The target was a DUF1795 domain-containing protein from Cyanobacteriota, possibly one domain of a larger chain. Its site combined strand residues, including Tyr79, Arg101, Leu102, Ile115 and Met117, with loop residues such as Asp80, Gln98 and Asn121.

Target sequence: MAYWSKFTYEKSTYIIDLDTISAFSSELGNKRITFWLPNSSQPIILNPQGNQEAYKQVLDYLKKTIDRNSKGSWIKINYDRKEFAIDLSRISFFACEQNGRLISFCLPDSATNIILMREGNSDDYQKILDYIKNTTGHSLL

The binder was a nanobody, numbered sequentially rather than by an antibody scheme.

Starting sequence: QVQLVETGGGLVQPGGSLRLSCTASGFITLNSPITWYRQAPGKQRELVAVILLRSGAHNYTDSVRGRFTISRDNTKNMVYLQMNSLKPEDTAVYYCNVVNTDSWGQGTQVTVSS

Modelled complex:
Amino acid sequence: MAYWSKFTYEKSTYIIDLDTISAFSSELGNKRITFWLPNSSQPIILNPQGNQEAYKQVLDYLKKTIDRNSKGSWIKINYDRKEFAIDLSRISFFACEQNGRLISFCLPDSATNIILMREGNSDDYQKILDYIKNTTGHSLL
Amino acid sequence: QVQLVETGGGLVQPGGSLRLSCTASGFITLNSPITWYRQAPGKQRELVAVILLRSGAHNYTDSVRGRFTISRDNTKNMVYLQMNSLKPEDTAVYYCNVVNTDSWGQGTQVTVSS
């Protein structure tokens, strides 16, 4: 179905279907949550004190939808000092270099590019590699 | 082929800082990643950091994360590696390279010694 939320942000009222959001990020240390409106490069940046209404609704959505693994192909990765929750089913391509040693992709509703390295000894690289193989049937190795 | 020239190396004490520069001669496509590698005596060349020129997206190996910062200036065909909190283990010749090219420069020596 849909997950409609209504809240005020920066003097505007938003009514948004959170099921259309492809990624969320949070900053380590200050708990701000960022997501991007569909078909827009404009981020929504929620501070837990300054945006209490919206923050609570989005946090609730994350717990009910993403943590329950109930839809999409959500993963959590740490990248550039942020934790991202990304629906990989919304990613249309992965750019691969040196037989997958470097893998990059874009978040569909933001200007954010993510590049992962095999040598980073990162569980996050392996999550992406496994997703590609299991979903597309193509191996990068 | 593109030729890359590394500069900015030197001798520095532990805890010090250096800024390396990578200058491209010729055309660089914005689609290929630019990498910094390093090679210590008797060791294999290892990846240090990567950047995508078009977006500025970047990443690091765990041994340098938090201490090194890669950046670019596309108007000058420059890529930089700011190295802070340097350790003796960072001693190496540093190279920059466009991914999928076989053309390596001479590198720039970084020595961290008290």

All structures and shifts in binding came from computation, not experiment. Each candidate was built on, and compared with, the best design so far, called the reference.

The first candidate carried Val99Leu in CDR3, and its predicted binding was much weaker. Valine had rested against the target's Glu97 and Gln98, whereas the leucine variant could not be placed reliably. The longer side chain may not have fitted these surroundings.

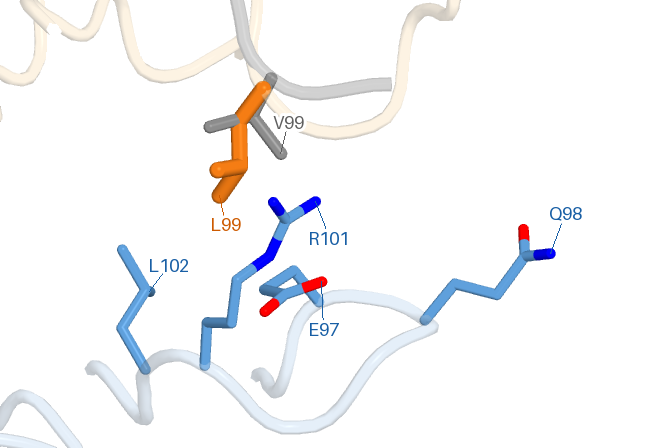
Val99Leu near the target's Glu97, Gln98, Arg101 and Leu102, with the old side chain gray, the new one orange and target residues blue. These views use one predicted model apiece and draw its polar contacts as dashes; the description keeps to bonds found in a majority of the models.

Pro33Ile in CDR1 and Val50Tyr in CDR2 were together predicted to be beneficial. The binder shifted, and position 33 moved from the target's Glu97 to Gln98 and Leu102. Valine had only packed against the target's Leu102, Ile115 and Met117; tyrosine kept the latter two, hydrogen-bonded to their backbones, and both touched and bonded to Asn121. Framework Tyr37 gained hydrogen bonds to the target's Arg101 and Glu119, while some CDR2 packing was lost. Tyrosine's ring and hydroxyl plausibly suited this mixed surface, though neither change was tested alone. This became the reference.

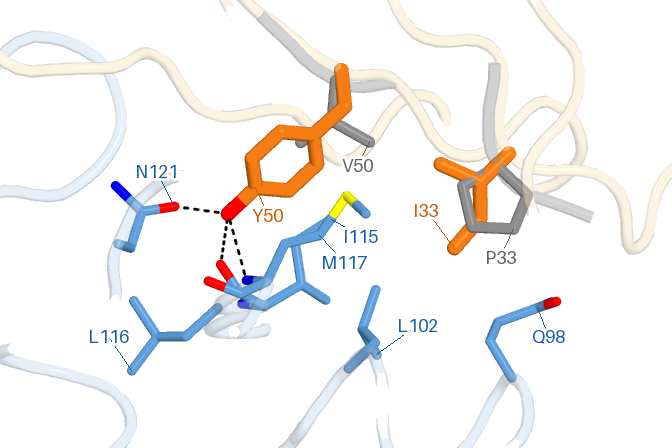
Val50Tyr and Pro33Ile near the target's Gln98, Leu102, Ile115, Met117 and Asn121, with the old binder laid onto the new pose.

Tyr50Val with Val99Leu made predicted binding much weaker. Tyrosine's hydrogen bonds were given up, Val99's packing against the target's Gln98, Arg101 and Met117 was put at risk, and no dependable complex emerged. Either change could have been responsible.

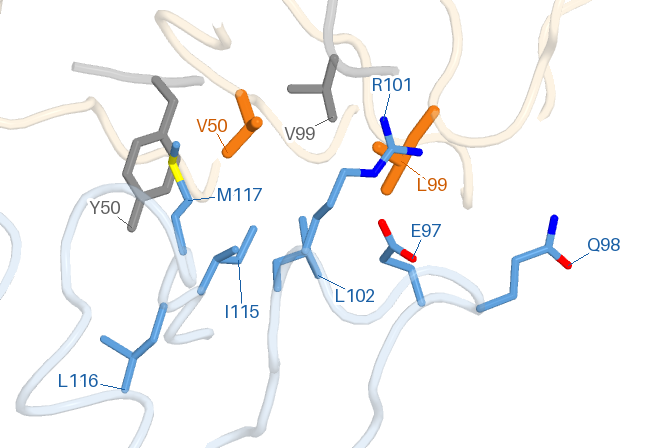
Tyr50Val and Val99Leu near the target's Gln98, Arg101, Ile115 and Met117.

Asn59Leu in CDR2 and Asn100Gln in CDR3 were predicted to be strongly deleterious, leaving the binding mode uncertain. Asn59 had touched the target's Tyr79 and hydrogen-bonded to Asn121 and the Asp80 backbone, while Asn100 had bonded to Gln98 and Arg101. Leucine has no polar group, and glutamine holds its amide farther out, so both networks may have suffered.

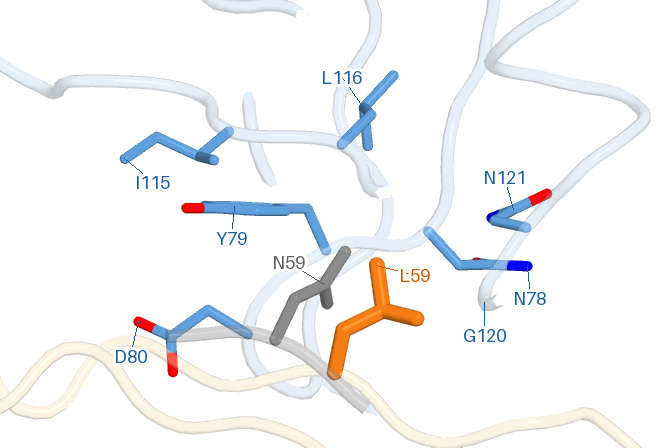
Asn59Leu near the target's Tyr79, Asp80 and Asn121.

With Asn31Asp in CDR1, predicted binding was stronger. Both residues only grazed the target's Gln98, and some packing elsewhere was lost, including Ile33 against the target's Leu102. The contacts did not explain the gain from this added negative charge. Asp31 joined the reference.

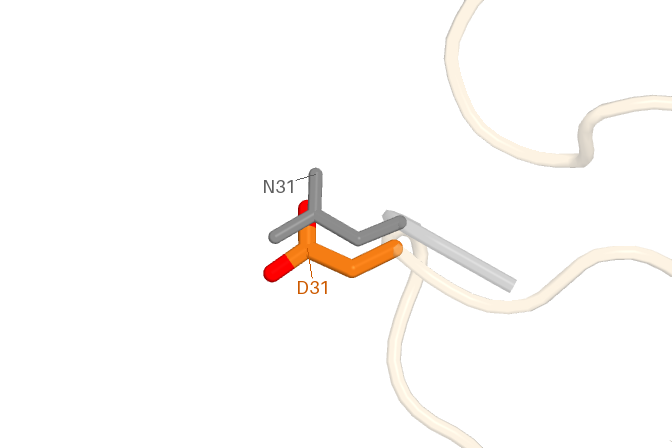
Asn31Asp, with no target residue close enough to be drawn.

Tyr50Lys gave far weaker predicted binding. Tyrosine had lain against the target's Ile115 and Met117, bonding to their backbones and to Asn121; with lysine, no trustworthy pose was found. A flexible, charged chain was probably a poor substitute for a rigid ring on this greasy patch.

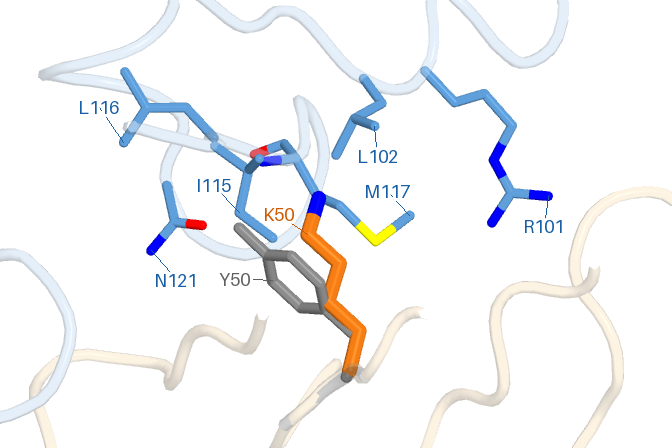
Tyr50Lys near the target's Ile115, Met117 and Asn121, with the variant laid onto the earlier pose.

The pair Ile33Val and Asn59Ser was predicted to be highly deleterious. Ile33 had touched the target's Gln98, and Asn59 had linked Asn121 with the backbones of Asp80 and Ile115. The variant had no reliable placement. Serine, though polar, may have been too short to bridge those partners.

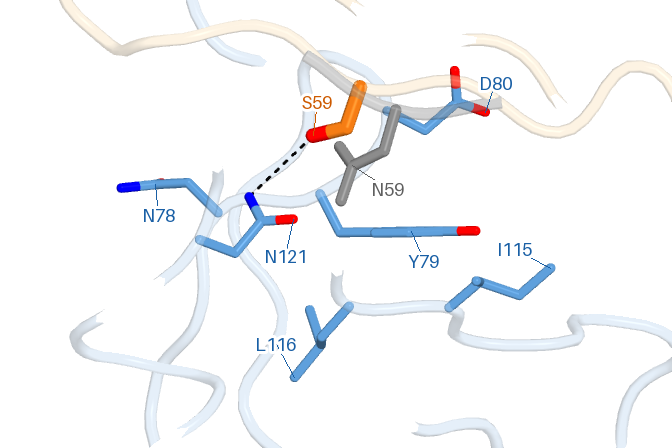
Asn59Ser near the target's Tyr79, Asp80, Ile115 and Asn121.

Predicted binding fell sharply with Tyr50Asn and Asn100Tyr, and the complex could not be modelled with confidence. Asparagine probably lacked the reach to cover the target's Ile115 and Met117, while a bulky ring replaced the small amide that had bonded to Gln98 and Arg101. The two effects could not be separated.

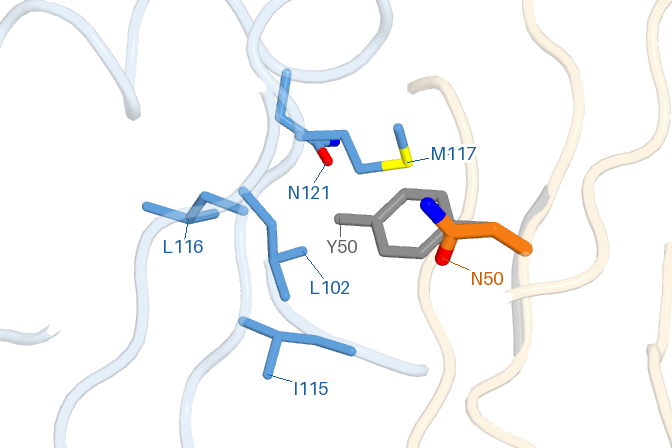
Tyr50Asn near the target's Ile115, Met117 and Asn121, with the variant laid onto the earlier pose.

For Tyr50Phe with Asn59Gln, predicted binding was much weaker. Both original residues had hydrogen-bonded to the target's Asn121 and Ile115 backbone. Removing a hydroxyl and lengthening an amide are conservative steps, yet together they left no credible pose, suggesting that this polar network needed precise geometry.

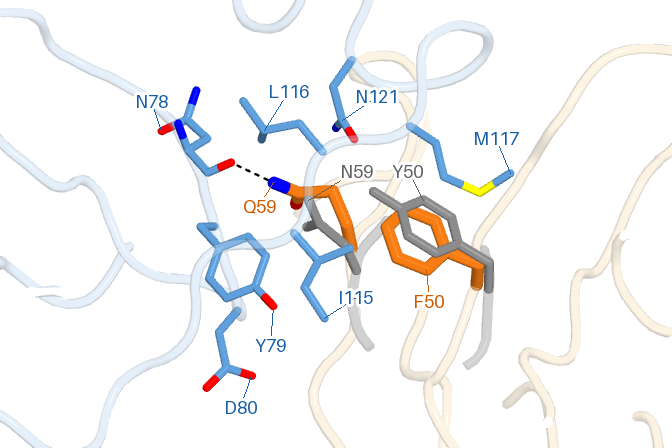
Tyr50Phe and Asn59Gln near the target's Asp80, Ile115, Met117 and Asn121.

Combining Ile33Val with Val99Leu strengthened predicted binding. Val33 still touched the target's Gln98, and Leu99 kept Gln98 and Arg101 while also reaching Met117. The binder's Asp31 backbone gained a hydrogen bond to the target's Gln98, and its Leu52 met the target's Leu102. Leucine had fared badly in candidates lacking Tyr50, so its value perhaps depended on that residue's pose or on a smaller neighbour at position 33. Both changes entered the reference.

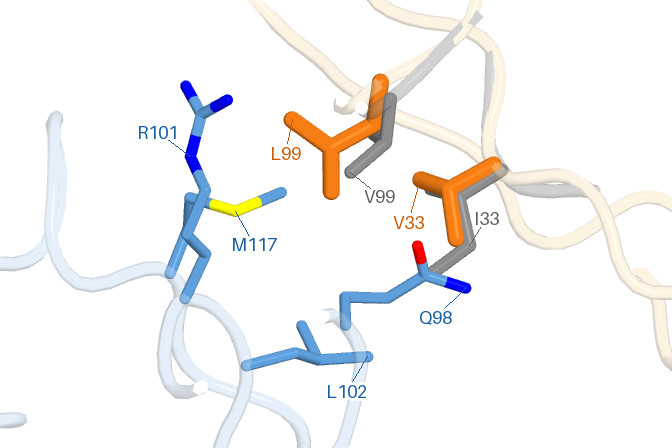
Val99Leu and Ile33Val near the target's Gln98, Arg101, Leu102 and Met117.

Val33Tyr with Tyr50Val was predicted to be strongly deleterious. The binder shifted, and Tyr33 left the target's Gln98 to bond with Ser104 and touch Ile115. Val50 packed against the target's Leu102 and Met117 but made none of tyrosine's hydrogen bonds. New CDR2 contacts with the target's Asn113 apparently could not compensate.

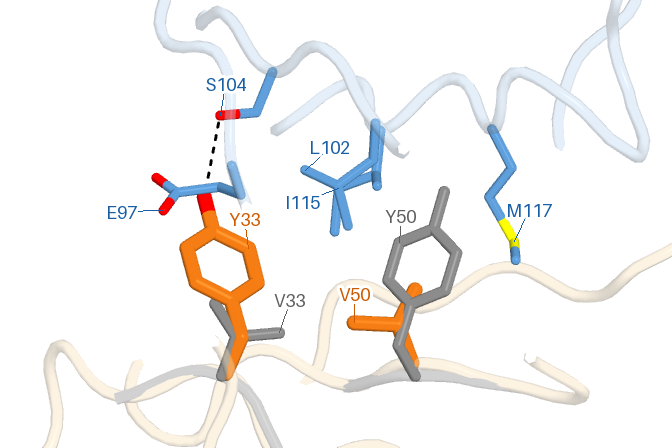
Tyr50Val and Val33Tyr near the target's Leu102, Ser104, Ile115 and Met117, with the old binder laid onto the new pose.

Asn59Met alone made predicted binding far weaker, with no dependable pose. Methionine could not be expected to reproduce the amide's bonds to the target's Asn121 and the Asp80 and Ile115 backbones. This single change supported the inference that a compact amide mattered here.

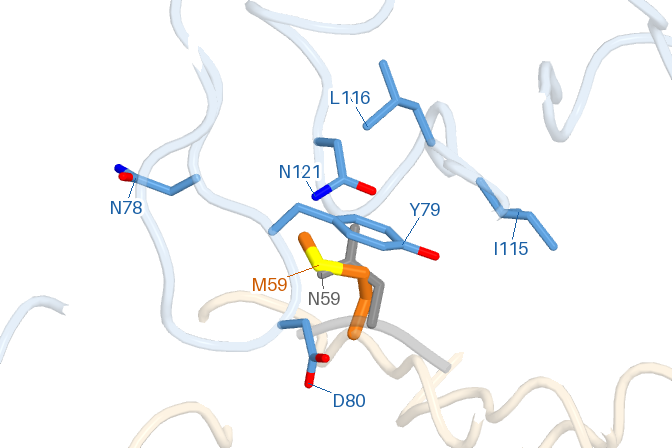
Asn59Met near the target's Tyr79, Asp80, Ile115 and Asn121.

Thr35Val in CDR1 and Leu99Gln brought a large drop in predicted binding. Position 35 only brushed the target's Met117 either way. Gln99 kept Met117 but lost Gln98 and Arg101, and the binder's Asp31 and Val33 also lost their hold on Gln98. The polar replacement for leucine was the likelier cause, although it was not isolated.

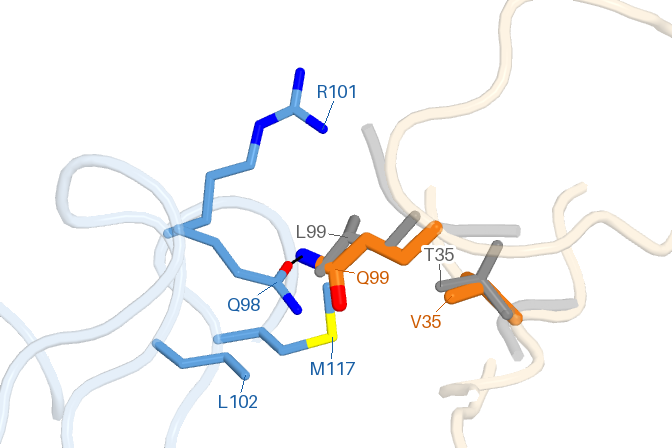
Leu99Gln and Thr35Val near the target's Gln98, Arg101, Leu102 and Met117.

Asn59Arg with Leu99Val was predicted to be very deleterious, and the binder's position became uncertain. Valine shortened a side chain that had spanned the target's Gln98, Arg101 and Met117, but earlier references had tolerated it. Suspicion therefore fell on arginine, probably too long for asparagine's place among the target's Tyr79, Asp80 and Asn121.

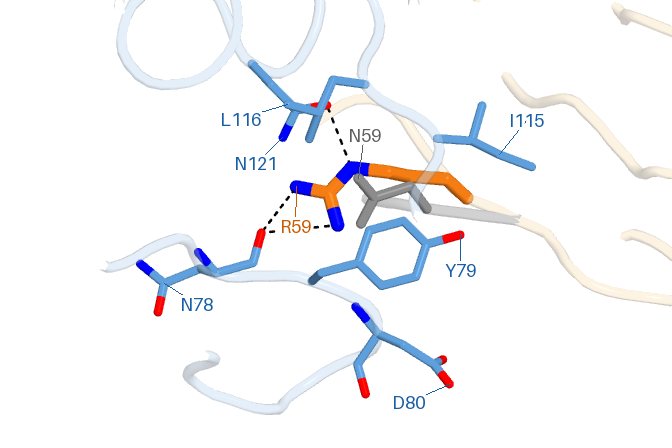
Asn59Arg near the target's Tyr79, Asp80, Ile115 and Asn121.

His58Phe in CDR2 left predicted binding much weaker. Phenylalanine kept the backbone hydrogen bond to the target's Tyr79 and still touched Asp80, but lost histidine's hydrogen bond to that aspartate. The binder's Asn59 and Tyr60 also lost contacts with Asp80, suggesting that the polar ring had helped organize this region.

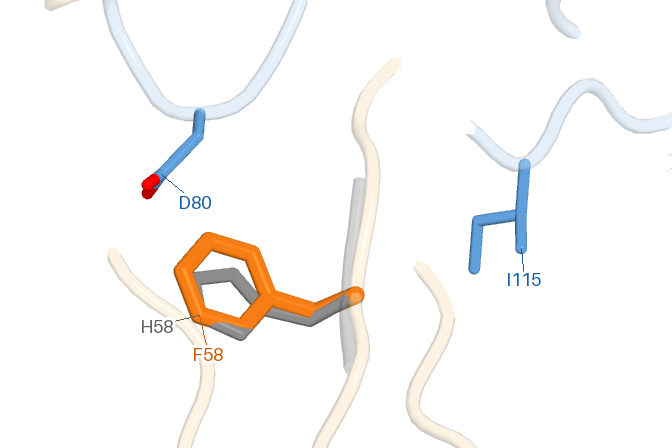
His58Phe near the target's Asp80 and Ile115.

The best design was the tenth candidate, carrying Asn31Asp, Pro33Val, Val50Tyr and Val99Leu relative to the start. Its predicted binding was far stronger than the starting design's, and its interface was modelled with confidence.

Final sequence: QVQLVETGGGLVQPGGSLRLSCTASGFITLDSVITWYRQAPGKQRELVAYILLRSGAHNYTDSVRGRFTISRDNTKNMVYLQMNSLKPEDTAVYYCNVLNTDSWGQGTQVTVSS

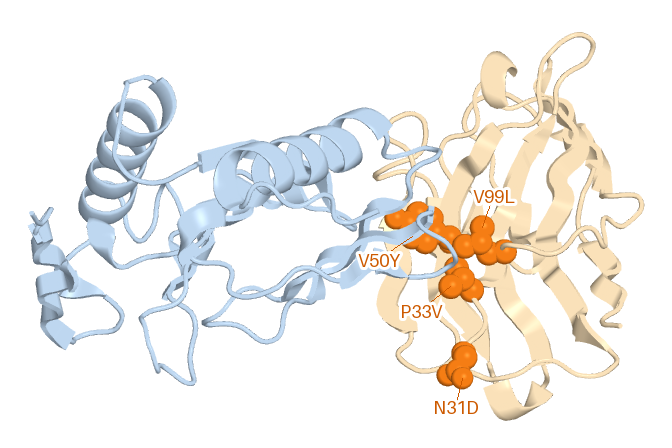
The final complex, with the target pale blue, the binder pale orange and side chains differing from the start as orange spheres.

For this target, the predictions favored a precise CDR2 core: tyrosine at 50 to cover the target's Ile115 and Met117 and bond to their backbones, histidine at 58 to pair with Asp80, and asparagine at 59 to bridge Asn121 and nearby backbone. Around the target's Gln98 and Arg101, they favored leucine at 99 together with valine at 33, asparagine at 100 and, for unexplained reasons, aspartate at 31. Framework contacts, including the binder's Tyr37 with the target's Arg101 and Glu119 and its Arg65 with Asp80, extended the interface but were never varied. The predictions argued against replacing Tyr50, resizing Asn59 or removing its amide, and putting a nonpolar ring at 58. Larger residues at 100, tyrosine at 33 and glutamine at 99 also looked unfavorable, though each was tested only in a pair.